Engineer: The binder covers two neighbouring parts of its target: a largely nonpolar stretch of strand with charged residues around it, and a loop rich in nonpolar and aromatic side chains. The target is the phage head completion protein from Cytophagales, possibly just one domain of it.
Target sequence: MLAYKLKYKIEVWEKVKTKNSIGSTTESEVLVAAVSADVQTTMGKVATNDDRVLFTTESTFIIRNYPLVTYNHFIRFNGDDYRILGIQPLPDGTGQIIKGVRNE
Starting binder, a 92-residue minibinder: NSYASRLLLMMLKSFLRELEDGDVDDAAQKEAAKNLLDRLEGNASPSEREVMELVRELMKITDKEERARKISEAIAMLDEILREQEEEENNQ

Here is the predicted structure of the unmutated complex.
Amino acid sequence: MLAYKLKYKIEVWEKVKTKNSIGSTTESEVLVAAVSADVQTTMGKVATNDDRVLFTTESTFIIRNYPLVTYNHFIRFNGDDYRILGIQPLPDGTGQIIKGVRNE
Amino acid sequence: NSYASRLLLMMLKSFLRELEDGDVDDAAQKEAAKNLLDRLEGNASPSEREVMELVRELMKITDKEERARKISEAIAMLDEILREQEEEENNQ
């Protein structure tokens, strides 16, 4: 049994590129999973060399195993889209950890 | 491709386990189920089609106890299909 409390709902979306018969590329989003997750969020600072500090919101999503989650996917949570930075299994094999980021 | 089909069937099994804990009327879960079933449709074997139809039917069930039984049945069918695919792969 997964040890984490999965009290939030998140969505896993896939970006799909489609070419028509004349070679134009259309991008769309396809919802591939709606899953329960544990969500832990921190705000990271990214210093620049010109005296600016950029803030990023980093979130860790802990979910059950979904074998098709890849870096071609993104997470939608509370209306915000997160780019996937890392996917790794939990040590006990009961799920996976997805690290995502969005900029403010 | 049997590898791609196997991955989609494992996703369907994972979806069914999420449905056990969730609300049957969740629009995002229904949309995700439709998209997954659509990916399977083009190359599904007869036994895979049987599971897909069971999944479509159980998405319409509102009685939680009946739905849970159908989910368990669908998971058992998926486990058998996945086992048979593994055995065929090992015999080649």
């Amino acid at each position: 049994m997964l040890a984490y409390k999965l009290k939030y709902k998140i969505e896993v979306w896939e970006k799909v590129k489609t070419k028509n018969s004349i070679g134009s590329t259309t991008e769309s989003e396809v919802l591939v999973a709606a899953v329960s997750a544990d969500v832990q969020t921190t705000m990271g600072k990214v210093a620049t060399n010109d005296d600016r500090v950029l803030f990023t919101t980093e979130s860790t999503f802990i979910i059950r195993n979904y074998p098709l989650v890849t870096y071609n996917h993104f997470i939608r949570f509370n209306g915000d889209d997160y780019r996937i930075l890392g996917i790794q299994p939990l040590p006990d094999g009961t799920g996976q950890i997805i690290k995502g980021v969005r900029n403010e | 491709n049997s590898y791609a089909s196997r991955l989609l069937l494992m996703m369907l099994k994972s979806f069914l386990r999420e449905l056990e804990d969730g609300d049957v009327d969740d629009a995002a879960q229904k949309e995700a189920a439709k998209n997954l079933l659509d990916r399977l449709e083009g190359n599904a074997s007869p036994s895979e089609r049987e599971v897909m139809e069971l999944v479509r039917e159980l998405m319409k069930i509102t009685d939680k106890e009946e739905r849970a039984r159908k989910i368990s049945e669908a998971i058992a069918m998926l486990d058998e299909i996945l086992r048979e695919q593994e055995e065929e792969e090992n015999n080649q």

Analyst: Nobody has measured binding here; both the structures and the effects we discuss come from a structure prediction model. In the starting pose, two binder helices do the work. On helix 1, Leu7, Met10 and Met11 cover Tyr66, Pro67 and Leu68 of the target loop, while Glu18 and Asp21 pair with target Arg64. On helix 2, Glu31, Ala32 and Asn35 lie along target residues Val30 to Ala33, and Arg39 forms a salt bridge with target Glu14.

Engineer: Trial 1 makes two helix 2 mutations, glutamate 31 to glutamine and alanine 32 to valine. What changes?

Analyst: Glu31 packs against target Leu31, and Ala32 against target Leu31 and Ala33. The double mutant is expected to be a stronger binder, so it becomes the best design so far. Gln31 keeps its contact, and Val32 adds target Val32 to its neighbours. The larger nonpolar side chain probably suits this nonpolar strand, but the trial cannot divide the credit between the two mutations.

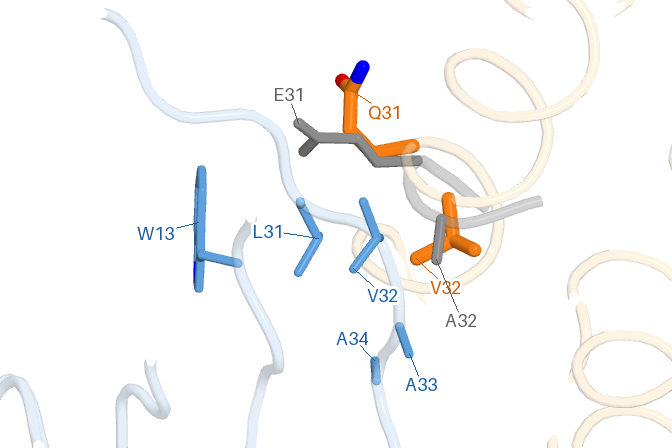
Glutamate 31 to glutamine and alanine 32 to valine near target Leu31, Val32 and Ala33, with old side chains gray, new ones orange and target residues blue. These views use one predicted model apiece and draw its polar contacts as dashes; the discussion ignores those that don't recur across predictions.

Engineer: Trial 2 turns to helix 1, with methionine 11 to aspartate. What does Met11 touch?

Analyst: It sits against target Val32 and Leu68. Predicted binding is weaker with aspartate, so the trial 1 design stays in place. Asp11 meets target Tyr66 instead, and the contacts of binder Leu7 and Met10 with the loop disappear. A negative charge is likely a poor fit among these nonpolar neighbours.

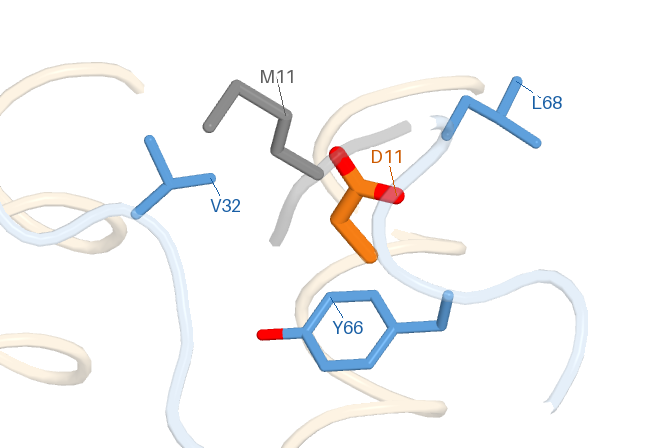
Methionine 11 to aspartate, with target Val32, Tyr66 and Leu68.

Engineer: Trial 3 is serine 14 to valine, one helical turn further along.

Analyst: Ser14 rests on target Tyr66. The mutation brings a predicted loss, and the best design so far is unchanged. Val14 keeps Tyr66 and adds target Leu68, yet Leu7 of the binder loses its own contact with Leu68. Perhaps the bulkier side chain competes for that space, though the contacts alone don't settle it.

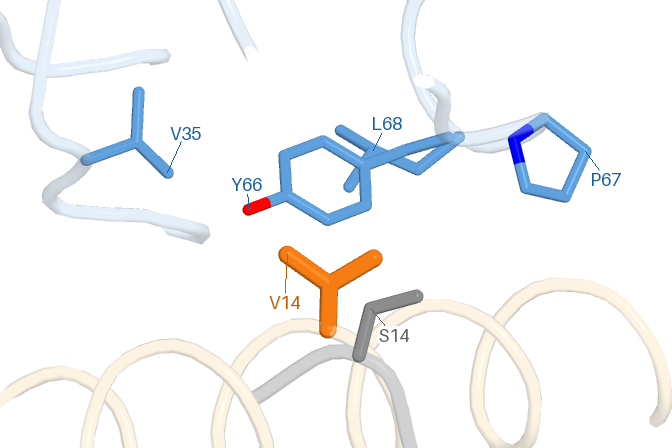
Serine 14 to valine, with target Val35, Tyr66, Pro67 and Leu68.

Engineer: Trial 4 pairs glutamate 18 to lysine with aspartate 21 to phenylalanine. Both old residues are acidic.

Analyst: And both form salt bridges with target Arg64; Glu18 also packs on target Val35 and Tyr66. The pair is expected to be a much weaker binder, and it is not carried forward. The model finds no placement it trusts for either new side chain. Lysine puts a positive charge where a negative one faced arginine, which probably hurts, but the two effects can't be separated.

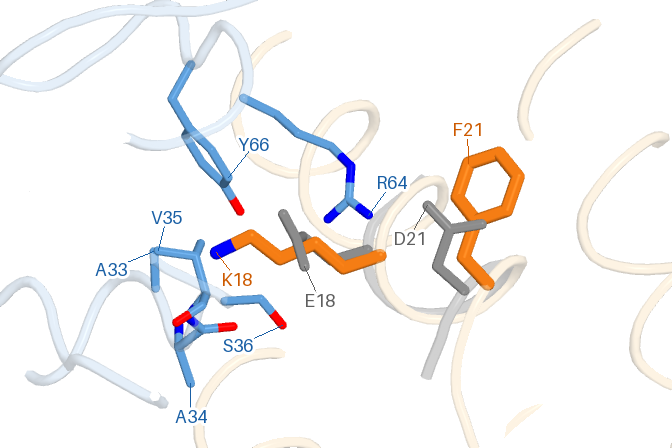
Glutamate 18 to lysine and aspartate 21 to phenylalanine, laid onto the earlier design's pose, with target Arg64, Val35 and Ser36 among the residues drawn.

Engineer: Trial 5 joins leucine 7 to phenylalanine on helix 1 with arginine 39 to valine on helix 2.

Analyst: Leu7 packs on target Leu68, and Arg39 holds its salt bridge with target Glu14. There is a large predicted loss, so the trial 1 design still leads. Neither new residue has a reliable pose. Valine cannot replace arginine's charge, which may be part of the trouble; how much phenylalanine contributes is unknown.

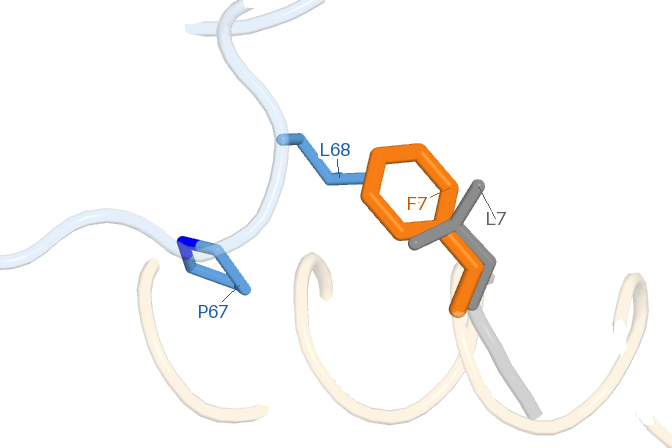
Leucine 7 to phenylalanine, laid onto the earlier design's pose, with target Pro67 and Leu68.

Engineer: Trial 6 goes back to a position altered in trial 1: valine 32 to isoleucine, one carbon larger.

Analyst: Val32 of the binder touches target Leu31, Val32 and Ala33. Predicted binding is weaker with isoleucine, and valine stays. The model is unsure of the new pose, so there are no contacts to compare. Space beside the strand may simply be tight.

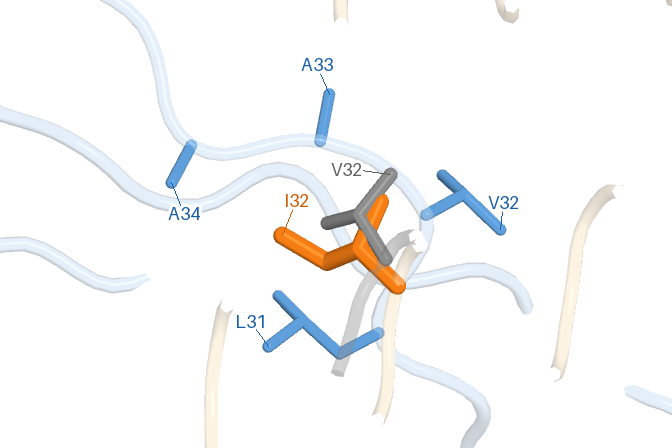
Valine 32 to isoleucine in the binder, with target Leu31, Val32, Ala33 and Ala34.

Engineer: Trial 7 tries methionine 11 to isoleucine, which keeps the side chain nonpolar.

Analyst: Met11 still touches target Val32 and Leu68 in the best design so far. Isoleucine leaves predicted binding about level, so methionine is retained. Ile11 keeps Leu68 but gives up Val32. That lost contact seems to matter little.

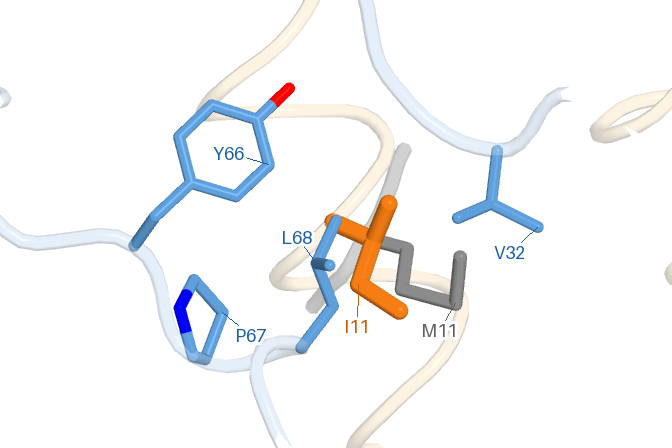
Methionine 11 to isoleucine, with target Val32, Tyr66, Pro67 and Leu68.

Engineer: Trial 8 changes two helix 2 residues, glutamine 31 to isoleucine and asparagine 35 to serine.

Analyst: Gln31 packs on target Leu31. Asn35 packs on target Val30, and its side chain hydrogen-bonds to the backbone of Leu31. Together the mutations are expected to give a far weaker binder, and they are dropped. Neither replacement settles into a dependable position. Serine is shorter than asparagine and may not reach the same hydrogen bond, but isoleucine could be equally to blame.

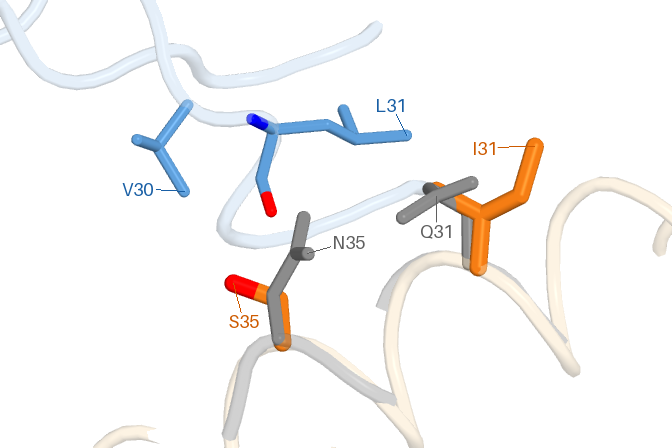
Glutamine 31 to isoleucine and asparagine 35 to serine, laid onto the earlier design's pose, with target Val30 and Leu31.

Engineer: Trial 9 is methionine 11 to alanine, which removes most of the side chain.

Analyst: The contacts at stake are again target Val32 and Leu68. This time there is a large predicted gain, and the alanine variant becomes the best design so far. Ala11 keeps Leu68, while the side chain of Ser14 now hydrogen-bonds to the backbone of target Asn65. The Arg39 salt bridge with target Glu14 drops out. A smaller residue at 11 may let the helix sit better against the loop.

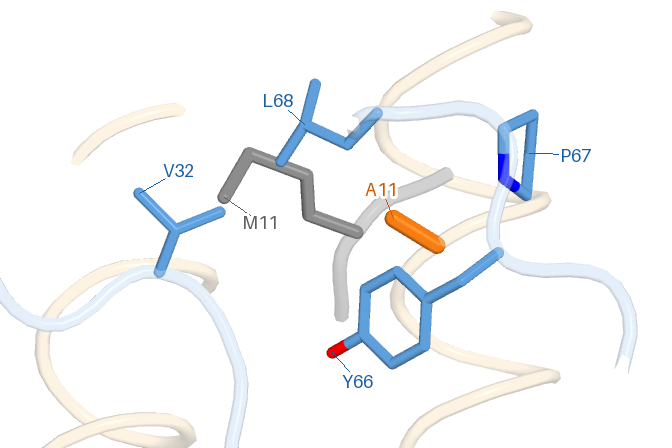
Methionine 11 to alanine, with target Val32, Tyr66, Pro67 and Leu68.

Engineer: Does trimming also work next door? Trial 10 is leucine 7 to glycine.

Analyst: In the alanine 11 design, Leu7 packs on target Pro67. Predicted binding is much weaker with glycine, so leucine remains. Gly7 only grazes Pro67. Two polar contacts appear, Glu18 with target Ser36 and Arg39 with target Glu14, but they evidently don't compensate. Losing the nonpolar side chain is the likely cause.

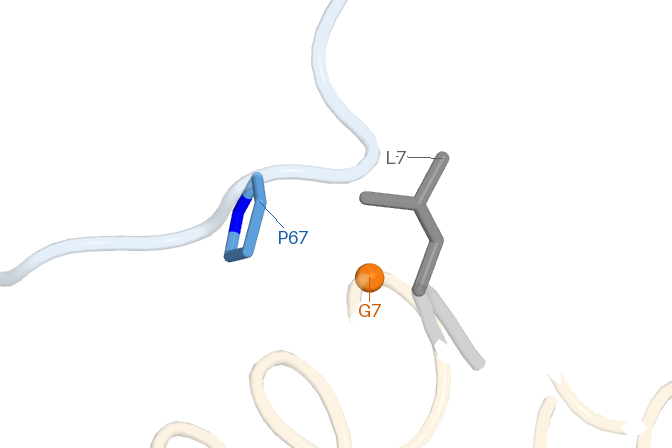
Leucine 7 to glycine, with target Pro67.

Engineer: Trial 11 is glutamine 29 to glutamate, nearly the same size but charged.

Analyst: The Gln29 side chain hydrogen-bonds to the backbone of target Ala34. The glutamate variant is expected to be a far weaker binder, and glutamine stays. No trustworthy pose emerges for Glu29. With size nearly constant, the added negative charge is the natural suspect.

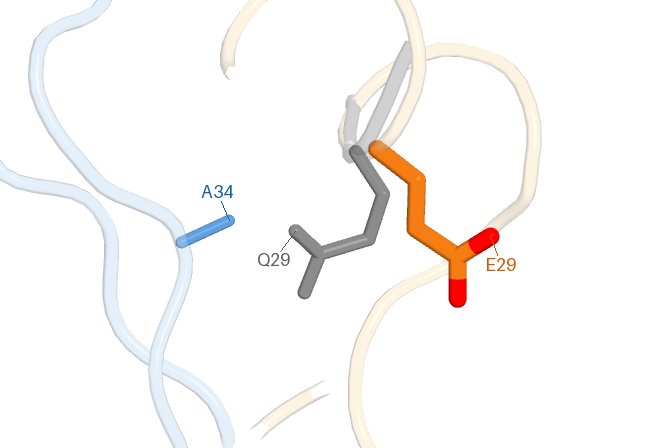
Glutamine 29 to glutamate, laid onto the earlier design's pose, with target Ala34.

Engineer: Trial 12 tests one of the trial 4 positions alone: glutamate 18 to alanine.

Analyst: Glu18 packs on target Val35, hydrogen-bonds to the backbone of Ser36 and forms a salt bridge with Arg64. Removing all that brings a large predicted loss, so glutamate is kept. The model cannot place Ala18 with confidence. Alanine has neither the charge nor the polar group for those contacts, which probably accounts for much of the loss.

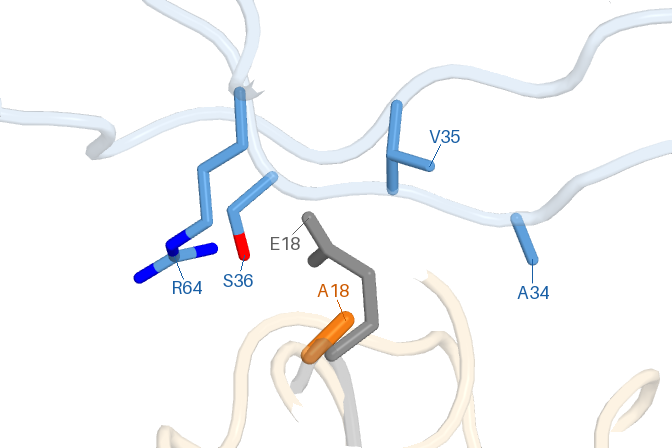
Glutamate 18 to alanine, laid onto the earlier design's pose, with target Ala34, Val35, Ser36 and Arg64.

Engineer: Trial 13 combines leucine 8 to glutamate with alanine 28 to isoleucine.

Analyst: Leu8 packs on target Leu68; Ala28 just brushes target Glu11, Leu31 and Ala34. The pair is expected to be a weaker binder, and the alanine 11 design still leads. Glu8 has no lasting contact with the target, and Ile28 touches no more firmly than alanine did. Placing a charge near Leu68 is the likelier problem, but the trial doesn't isolate it.

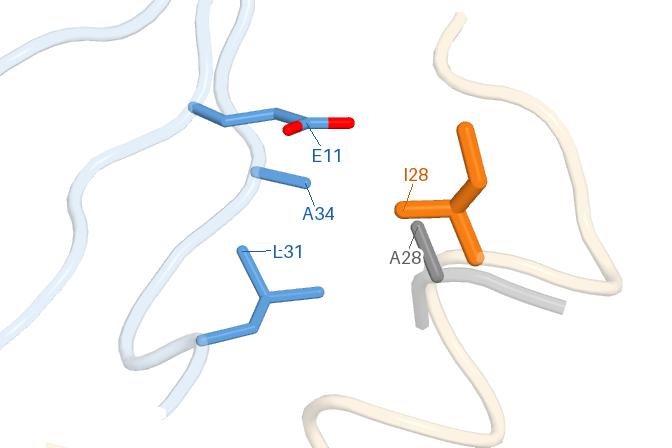
Alanine 28 to isoleucine, with target Glu11, Leu31 and Ala34.

Engineer: Trial 14 is arginine 39 to methionine, on its own.

Analyst: In the current best, Arg39 only skims target Leu68, without its earlier salt bridge. Even so, predicted binding is far weaker with methionine, and arginine stays. Met39 has no dependable pose. The contacts don't explain so large a drop; the lost positive charge near target Glu14 may contribute.

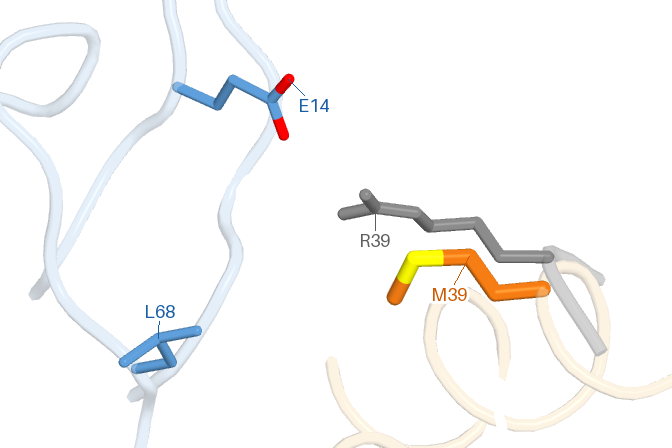
Arginine 39 to methionine, with target Glu14 and Leu68.

Engineer: Trial 15 revisits position 11 with alanine 11 to serine, small but polar.

Analyst: Ala11 packs on target Leu68. Serine brings a further predicted gain and is carried forward as the best design so far. Ser11 packs on target Tyr66, and its side chain hydrogen-bonds to the backbone of Leu68. The Arg39 salt bridge with target Glu14 also returns. Serine probably helps by adding a polar contact while staying small.

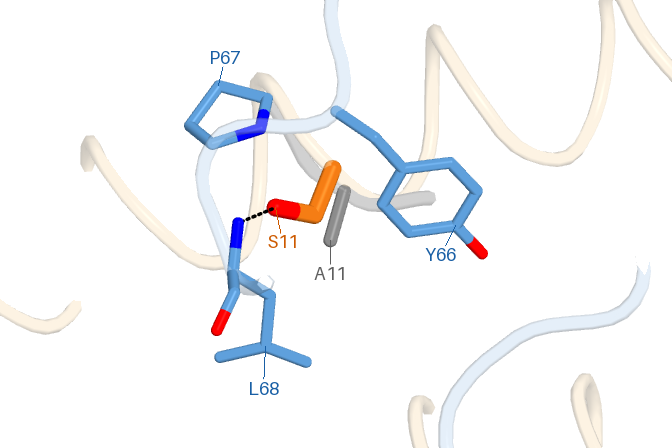
Alanine 11 to serine, with target Tyr66, Pro67 and Leu68.

Engineer: Trial 16 pairs leucine 9 to phenylalanine with serine 14 to valine, this time beside serine 11.

Analyst: Leu9 has no steady contact with the target. Ser14 packs on target Tyr66 and hydrogen-bonds through its side chain to the backbone of Asn65. The pair shows a large predicted loss and is set aside. Phe9 makes no steady contact either; Val14 keeps Tyr66 but not the hydrogen bond, which valine's side chain cannot make. Leu7 also loses target Leu68. The share due to phenylalanine is unclear.

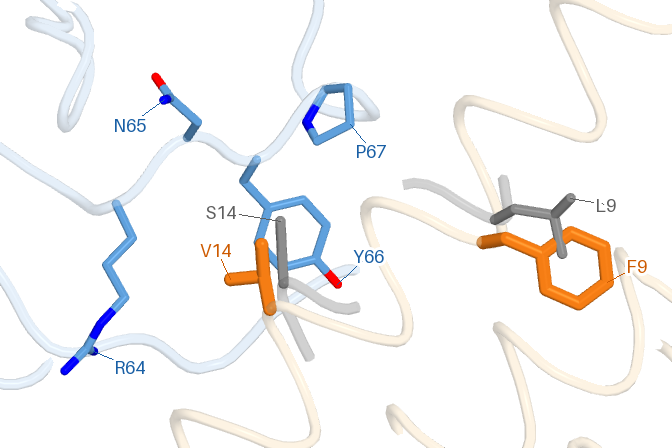
Leucine 9 to phenylalanine and serine 14 to valine, with target Arg64, Asn65, Tyr66 and Pro67.

Engineer: So which design ends up on top?

Analyst: The trial 15 design, carrying serine 11, glutamine 31 and valine 32. It is expected to be a much stronger binder than the starting design.
Final binder: NSYASRLLLMSLKSFLRELEDGDVDDAAQKQVAKNLLDRLEGNASPSEREVMELVRELMKITDKEERARKISEAIAMLDEILREQEEEENNQ

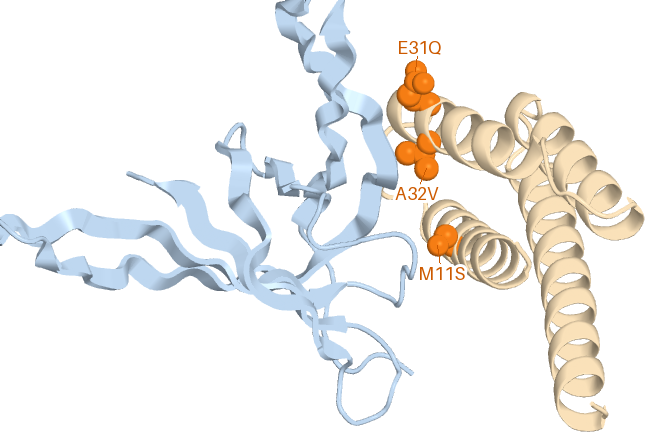
The whole final complex, with the target pale blue, the binder pale orange and the side chains that differ from the start shown as orange spheres.

Engineer: What does this target want from a binder?

Analyst: Against the loop, the predictions favor leucine at 7, since glycine costs a lot; leucine 8 also packs there, though its only test came with a second mutation. Position 11 wants a small, uncharged side chain: serine beats alanine, alanine beats methionine, isoleucine merely matches methionine, and aspartate is worse. Position 14 favors serine over valine.

Around target Arg64, keep the acid at 18. Aspartate 21 makes a salt bridge there too, but was only changed alongside 18.

Along the strand, valine at 32 is preferred to isoleucine, and its advantage over alanine comes from a paired trial. Glutamine at 29 should stay uncharged. Asparagine 35 looks useful for its hydrogen bond to the strand backbone, though it was never tested alone. Arginine at 39 is favored, even if its contacts only partly show why.

Above all, avoid charge against the nonpolar patches, extra bulk where the fit is close, and the loss of polar side chains that already have a partner on the target.